The target, a bacterial rubrerythrin diiron-binding domain-containing protein: MENKNDDVLELMRSYELLLKDLYALFALKISEEKEFWLKLSEEENKHAYWLEVLGANMQKQNISLNGDDRFNLPLMKSSISHIQESLEDFKKVEISLFDALTFASDMENSMIEKKFFEVFYGINDDFDRVMKLLKEETIAHSQRIEEKLKKCSTC

The starting design, an 85-residue minibinder: SERVRVLVRLQRRLYEFRFALFWARRGAIAAGASPADQKAILTDVATRLLTEILEELGDRLTGEEIRDVIEFASKYLNRVLNHIR

Computed backbone of the complex, before any changes:
Amino acid sequence: MENKNDDVLELMRSYELLLKDLYALFALKISEEKEFWLKLSEEENKHAYWLEVLGANMQKQNISLNGDDRFNLPLMKSSISHIQESLEDFKKVEISLFDALTFASDMENSMIEKKFFEVFYGINDDFDRVMKLLKEETIAHSQRIEEKLKKCSTC
Amino acid sequence: SERVRVLVRLQRRLYEFRFALFWARRGAIAAGASPADQKAILTDVATRLLTEILEELGDRLTGEEIRDVIEFASKYLNRVLNHIR
């Protein structure tokens, strides 16, 4: 009830949900690639669900991440703010496929996401497994986006 | 801490760098700029912003971090310029 594991995991989950919303917006704005963007959006929603389940399990085990200096909360909050601002800006304008792919590539490869997955190894088996899956999924997303960027000579 | 504040500020400036190029390209296209003029405008914007970032933060970054920022800015600019026909 008063367990506050949720600050760290909630920031992680919020980040994944913002990516879900960003890719859903790109699907709406770029109908020619709607399925590409919707698939990415659905995968980010799945990542948010993994974090929700992980948080519930850790709370059940009385494992807390609060106060762990390895997690840089101010930097993560800053990244969340930037995605929120970008999402609001993109709602107001037409977006080319090139612009969307470039922004998505930057978000998937951000320095914070690399540090995020690498900083938290060794907490417990479930946490480490979820972090490994998130890292693998981020690398896969980056590869899919970059491959499409290389082929975007006509967009 | 001071280190965290520097990294947060750098992250913000790199986002601003990306968005400035995004809007500059759209503005140049809307104004009817030729491909050559678009490239010149974007190069000028990128150079000015990179200079501002390094003037603001360079004394508080490691040599490797400075190199990484310059490499990021150069690679990002070249990606955008190569997209302009």

The site was mostly helical, with hydrophobic target residues such as Leu75, Phe90, Phe98 and Phe103 lying among the acidic Asp99, Asp106 and Glu146. The binder covered it with its first and third helices. Every structure and outcome here reflects a computer's prediction of that interface, with nothing measured in a lab. Swaps were always in the binder, and each design was compared with the current lead, initially the starting sequence.

With Arg18 to Ala in the first helix, predicted binding was about unchanged. Alanine gave up a salt bridge to the target's Asp106 and only grazed that residue, suggesting that the bridge added little from this position.

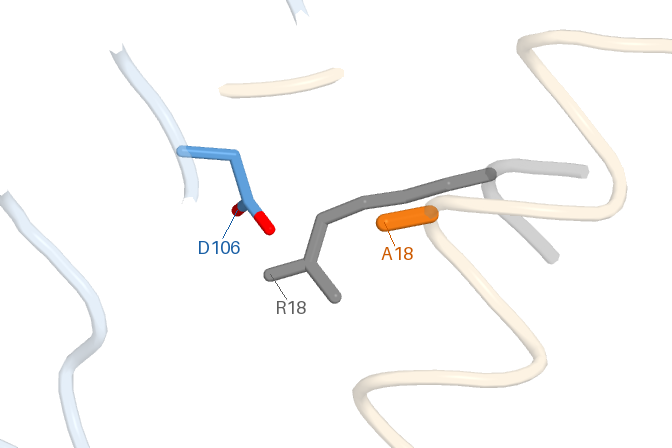
Arg18 to Ala beside target Asp106, with the old side chain gray, the new one orange and the target blue. Only one of the repeated predictions is pictured each time, with dashes for its possible hydrogen bonds; the text goes by what most predictions agree on, which may be fewer bonds.

Gln11 to Ile, Arg18 to Asn and Phe22 to Leu together seemed to diminish predicted affinity. The swaps removed groups that had hydrogen-bonded to the target's Ser78, paired with Asp106 and rested against Phe90. The variant could not be placed reliably, so the cause stayed unclear.

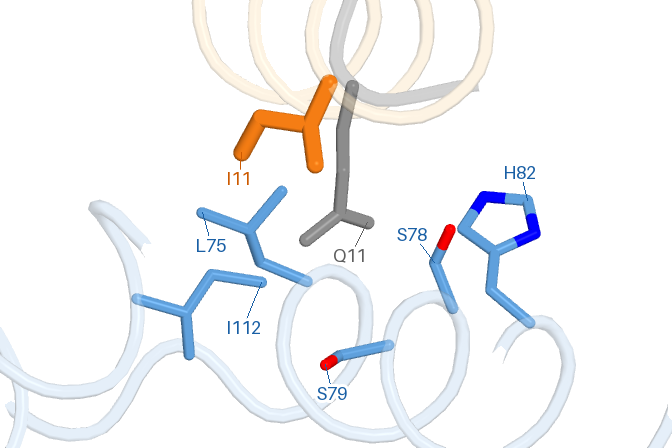
Gln11 to Ile, overlaid on the lead's pose, near target Ser78 and Ile112.

Computed binding after Arg12 to Lys, Tyr15 to Gly and Phe22 to Trp was on par with the current lead's. A salt bridge to the target's Glu85 disappeared, along with most of position 15's packing. Tryptophan kept the contact with target Phe90, reached Val93 and hydrogen-bonded to Asp99, perhaps offsetting those losses.

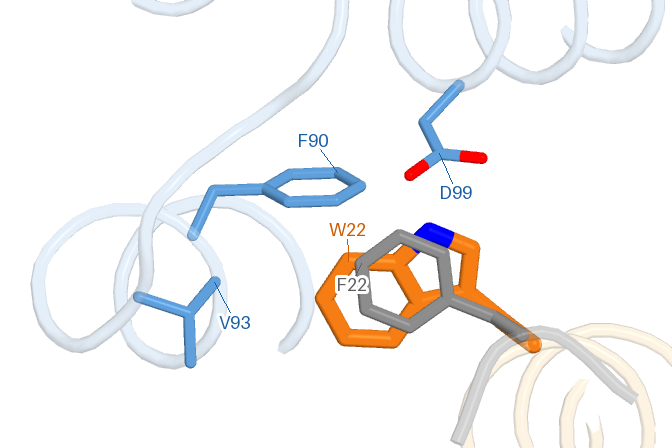
Phe22 to Trp among target Phe90, Val93 and Asp99.

With Phe19 to Leu and, in the third helix, Arg79 to Glu, binding was expected to suffer. No dependable pose emerged. Leucine offered less surface to the target's Phe90 and Phe103, while glutamate put a negative charge where arginine had paired with target Glu146. Either could have hurt.

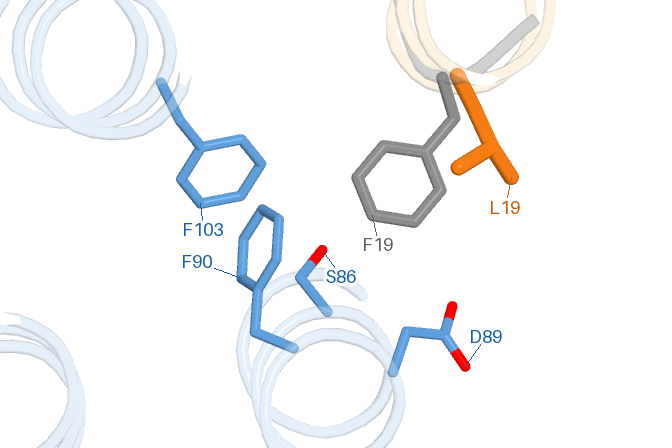
Phe19 to Leu, overlaid on the lead's pose, near target Ser86, Phe90 and Phe103.

Tyr15 to Ser appeared to leave modelled affinity intact. Serine still met the target's His82 but no longer reached Met107, so the large ring seemed dispensable in this setting.

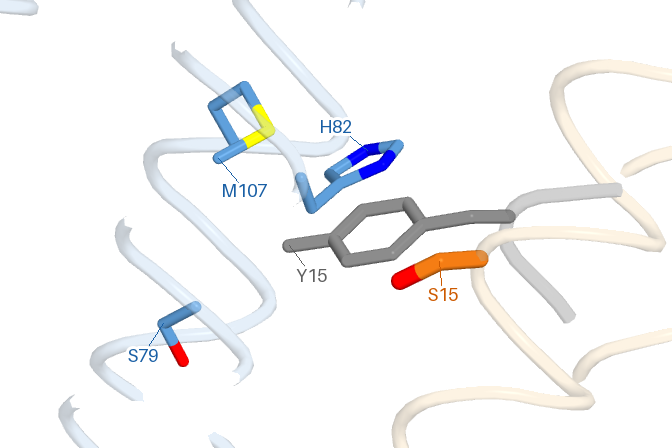
Tyr15 to Ser with target Ser79, His82 and Met107.

After Arg18 to Val and Tyr76 to Lys, predicted binding was better, and this design became the current lead. Valine still lay against the target's Asp106, while lysine, on the third helix, formed a salt bridge to it where tyrosine had only packed. The aspartate may have been better served from this direction, though neither swap was tested alone.

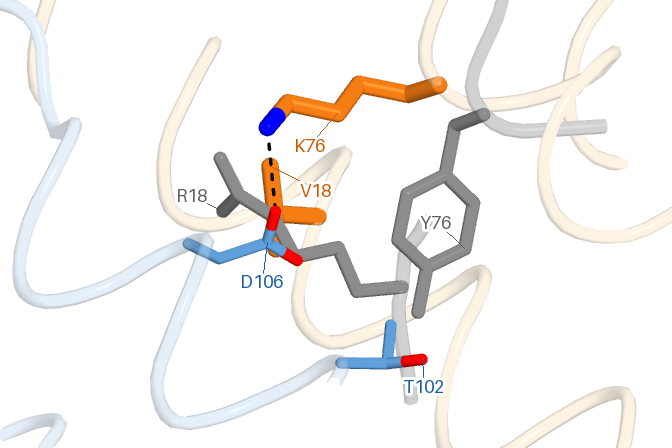
Tyr76 to Lys and Arg18 to Val beside target Thr102 and Asp106.

With Leu14 to Phe added to that lead, computed binding stayed about the same. Both side chains merely brushed the target's Met111, and the swap was not kept.

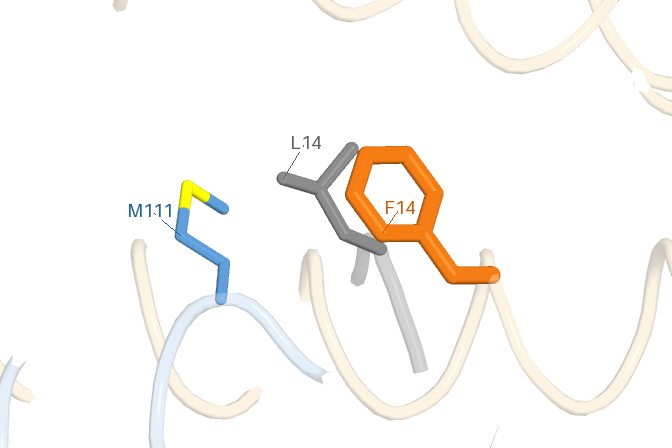
Leu14 to Phe beside target Met111.

Phe19 to Thr with Phe22 to Lys sharply reduced predicted affinity. Between them, the two rings had covered the target's Phe90, Phe103 and Met107. A small polar residue and a charged one were probably poor partners for that greasy patch, although the variant's placement was too uncertain to confirm it.

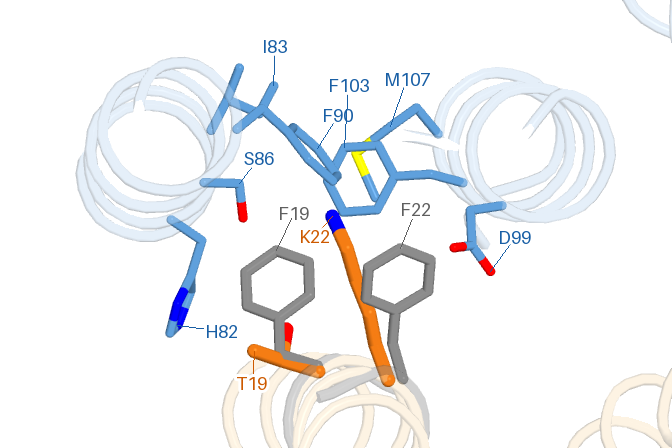
Phe19 to Thr and Phe22 to Lys, overlaid on the lead's pose, near target Phe90, Phe103 and Met107.

Modelled binding after Val8 to Arg, Tyr15 to Ser and Trp23 to Met fell below the current lead's, with no clear docking arrangement. Serine had been tolerated in the starting design, which cast suspicion on the new charge near the target's Leu75 or the loss of tryptophan's broad face against Asp89 and Phe90.

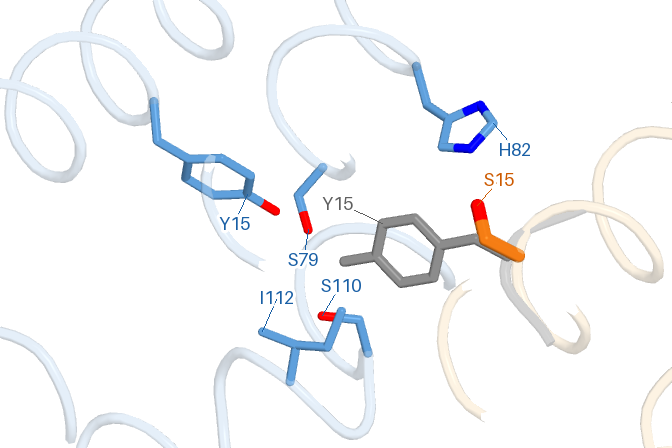
Binder Tyr15 to Ser, overlaid on the lead's pose, near target Ser79 and His82.

With Arg12 to His, Trp23 to Leu and Arg25 to Leu, binding was predicted to be badly compromised. Arg12 had only skimmed the target in this lead, but Trp23 had leaned on the target's Phe90 and Arg25 had paired with its Asp99. Those seemed the likelier losses, though the new contacts could not be established.

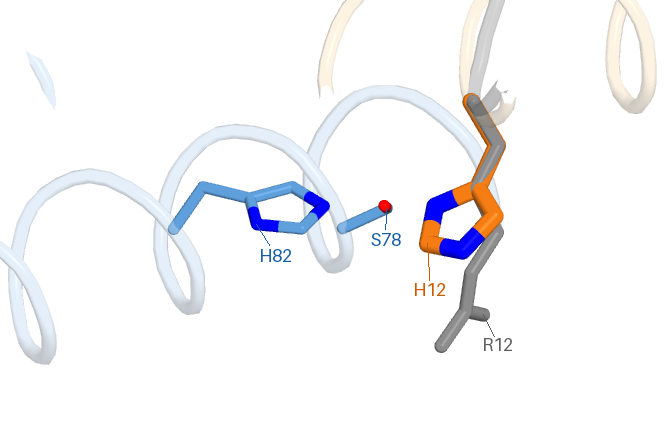
Arg12 to His, overlaid on the lead's pose, near target Ser78 and His82.

Arg12 to Asn, Tyr15 to Ala and Phe22 to His seemed to lower computed affinity. Alanine lost tyrosine's packing against the target's Ser79 and His82, and the more polar ring at position 22 kept target Phe90 and Asp99 but lost Phe103. Thinner packing in both places may have added up.

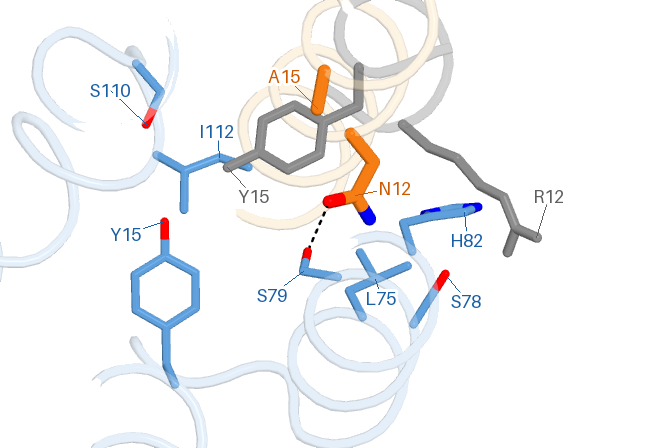
Binder Tyr15 to Ala and Arg12 to Asn near target Leu75, Ser79 and His82.

Predicted binding after His83 to Leu, in the third helix, was worse than the current lead's. Leucine still rested on the target's Phe98, but its side chain could not replace histidine's hydrogen bond to the backbone of target Cys155. That bond plausibly helped secure this end of the helix.

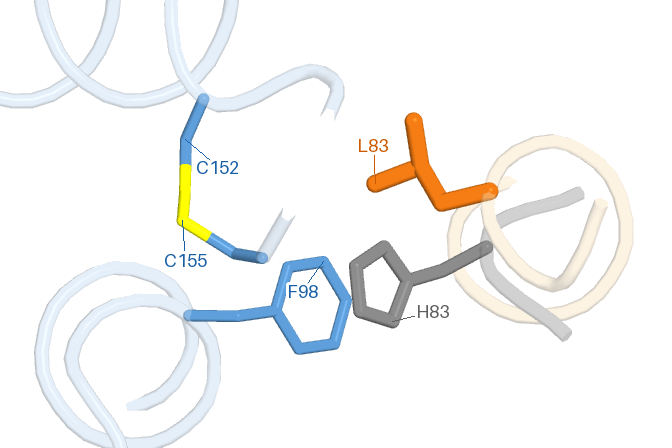
His83 to Leu with target Phe98, Cys152 and Cys155.

With Arg25 to Trp, binding was expected to weaken. Arginine had both lain against the target's Phe98 and formed a salt bridge with Asp99. The variant's pose was uncertain, but tryptophan, like the earlier leucine here, lacked the charge for that second job.

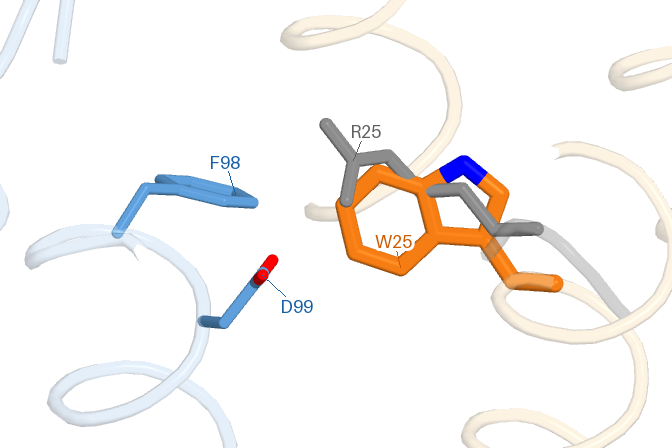
Arg25 to Trp beside target Phe98 and Asp99.

Val8 to Met, Leu14 to Ile and Val18 to Ile greatly enhanced predicted affinity, and all three passed into the current lead. Where Val8 had made only glancing contacts, the longer methionine settled against the target's Phe71, Asn72 and Met76. Ile18 kept target Asp106 and added Phe103, while Ile14 hardly engaged. Fuller hydrophobic packing was a likely explanation, but no single swap could claim the gain.

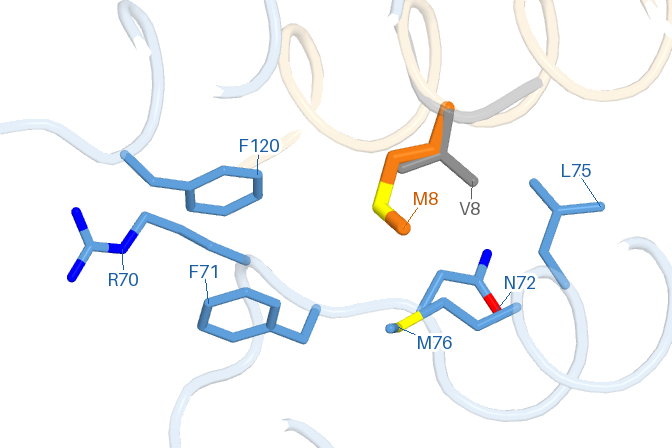
Val8 to Met, with the old binder overlaid on the new pose, near target Phe71, Asn72 and Met76.

Computed binding after Met8 to Ser, Gln11 to Ile and Phe22 to Tyr was far worse than the current lead's. The binder shifted, serine lost methionine's packing, and isoleucine lost glutamine's hydrogen bonds to the target's Ser110 and Ile112 backbone. Tyrosine kept phenylalanine's partners, pointing tentatively to the other two swaps.

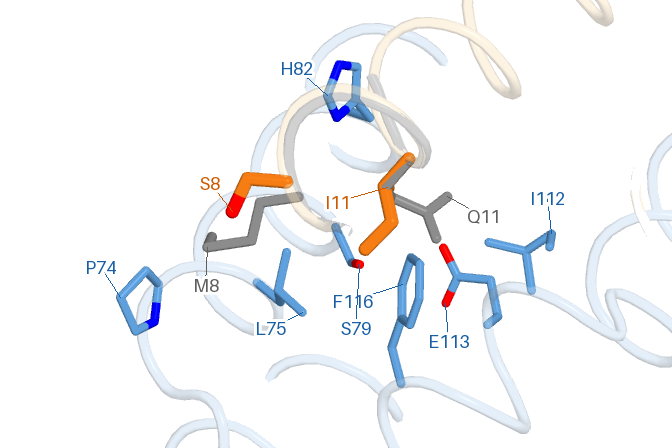
Gln11 to Ile and Met8 to Ser, with the old binder overlaid on the new pose, near target Pro74, Leu75 and Ile112.

With Lys76 to Arg and Arg79 to Ala, modelled binding declined. Arg76 preserved the salt bridge to the target's Asp106. Alanine, however, lost the bridge to target Glu146 and the packing against Leu149, making position 79 the more probable cause.

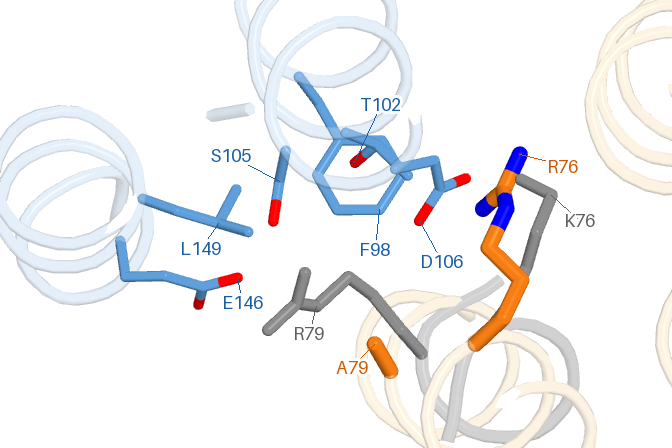
Arg79 to Ala and Lys76 to Arg among target Phe98, Asp106, Glu146 and Leu149.

Phe19 to Met raised predicted affinity by a large margin and joined the current lead. The ring had contacted the target's His82, Ile83, Ser86 and Phe103, whereas methionine met Ser86, Phe90 and Phe103. The binder also moved, with its Leu7 gaining target Leu75 and its Met8 leaving target Phe71. A flexible, unbranched side chain may have let the helix seat better while keeping the aromatic patch covered.

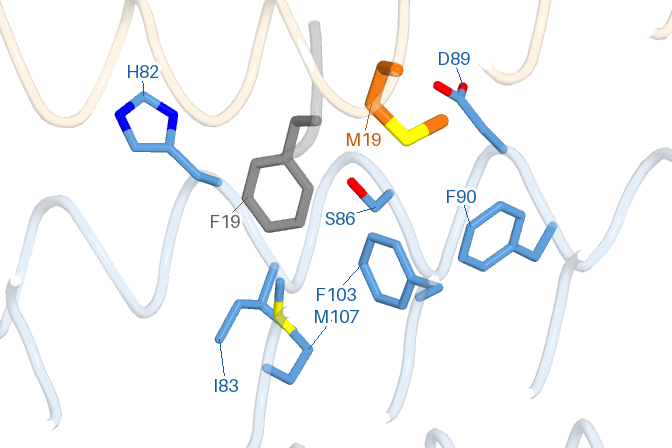
Phe19 to Met among target His82, Ser86, Phe90 and Phe103.

Expected binding after Phe22 to Met was level with the current lead's, so the swap was not kept. Methionine retained the target's Phe90 and Asp99 and added Phe103, suggesting that hydrophobic bulk could serve here without a ring.

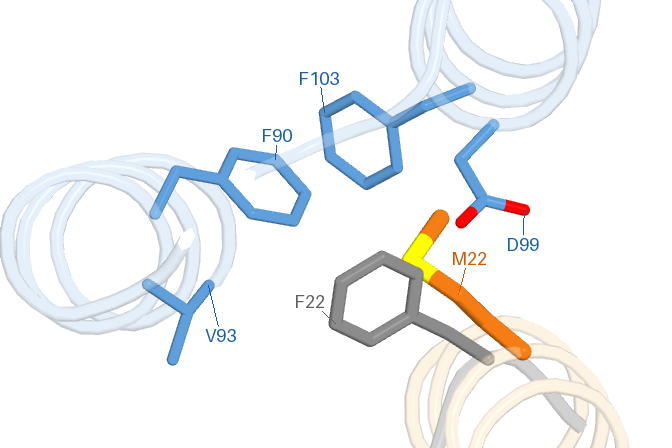
Phe22 to Met with target Phe90, Val93, Asp99 and Phe103.

The best design overall carried Val8 to Met, Leu14 to Ile, Arg18 to Ile, Phe19 to Met and Tyr76 to Lys. Its interface was confidently modelled, and its predicted binding ranked far above the start's.

Its sequence: SERVRVLMRLQRRIYEFIMALFWARRGAIAAGASPADQKAILTDVATRLLTEILEELGDRLTGEEIRDVIEFASKKLNRVLNHIR

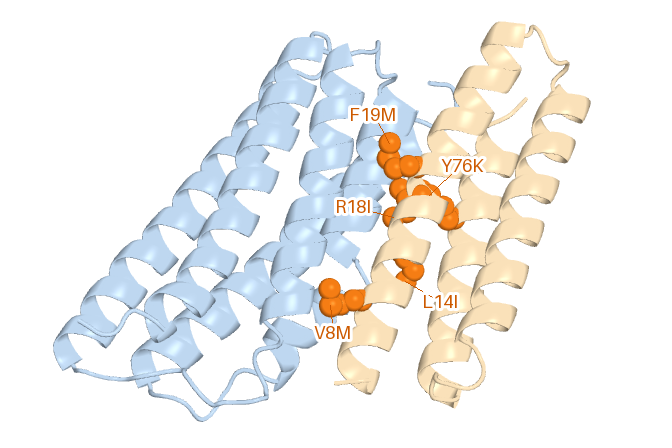
The whole final complex, with the target pale blue, the binder pale orange and side chains that differ from the start as orange spheres.

Against this target, the predictions favored a hydrophobic first-helix face over the target's Phe90 and Phe103: isoleucine at binder position 18, methionine at 19, and a large nonpolar residue such as phenylalanine or methionine at 22. Met19 had the clearest support, having been tested alone. Earlier in that helix, they favored methionine at 8 and a hydrogen-bonding glutamine at 11, both on evidence from combined swaps. Positions 14 and 15 tolerated the single swaps tried.

Around that core, the predictions favored positive partners for the target's acids, with binder Arg25 facing Asp99, Lys76 facing Asp106 and Arg79 facing Glu146, plus histidine at 83 beside the target's Phe98 and Cys155. The changes to avoid were those seen in lower-ranked designs: removing or reversing the charge at 25 or 79, placing small polar or charged residues at 8, 19 or 22, shrinking Trp23, and trading Gln11 or His83 for a purely hydrophobic side chain.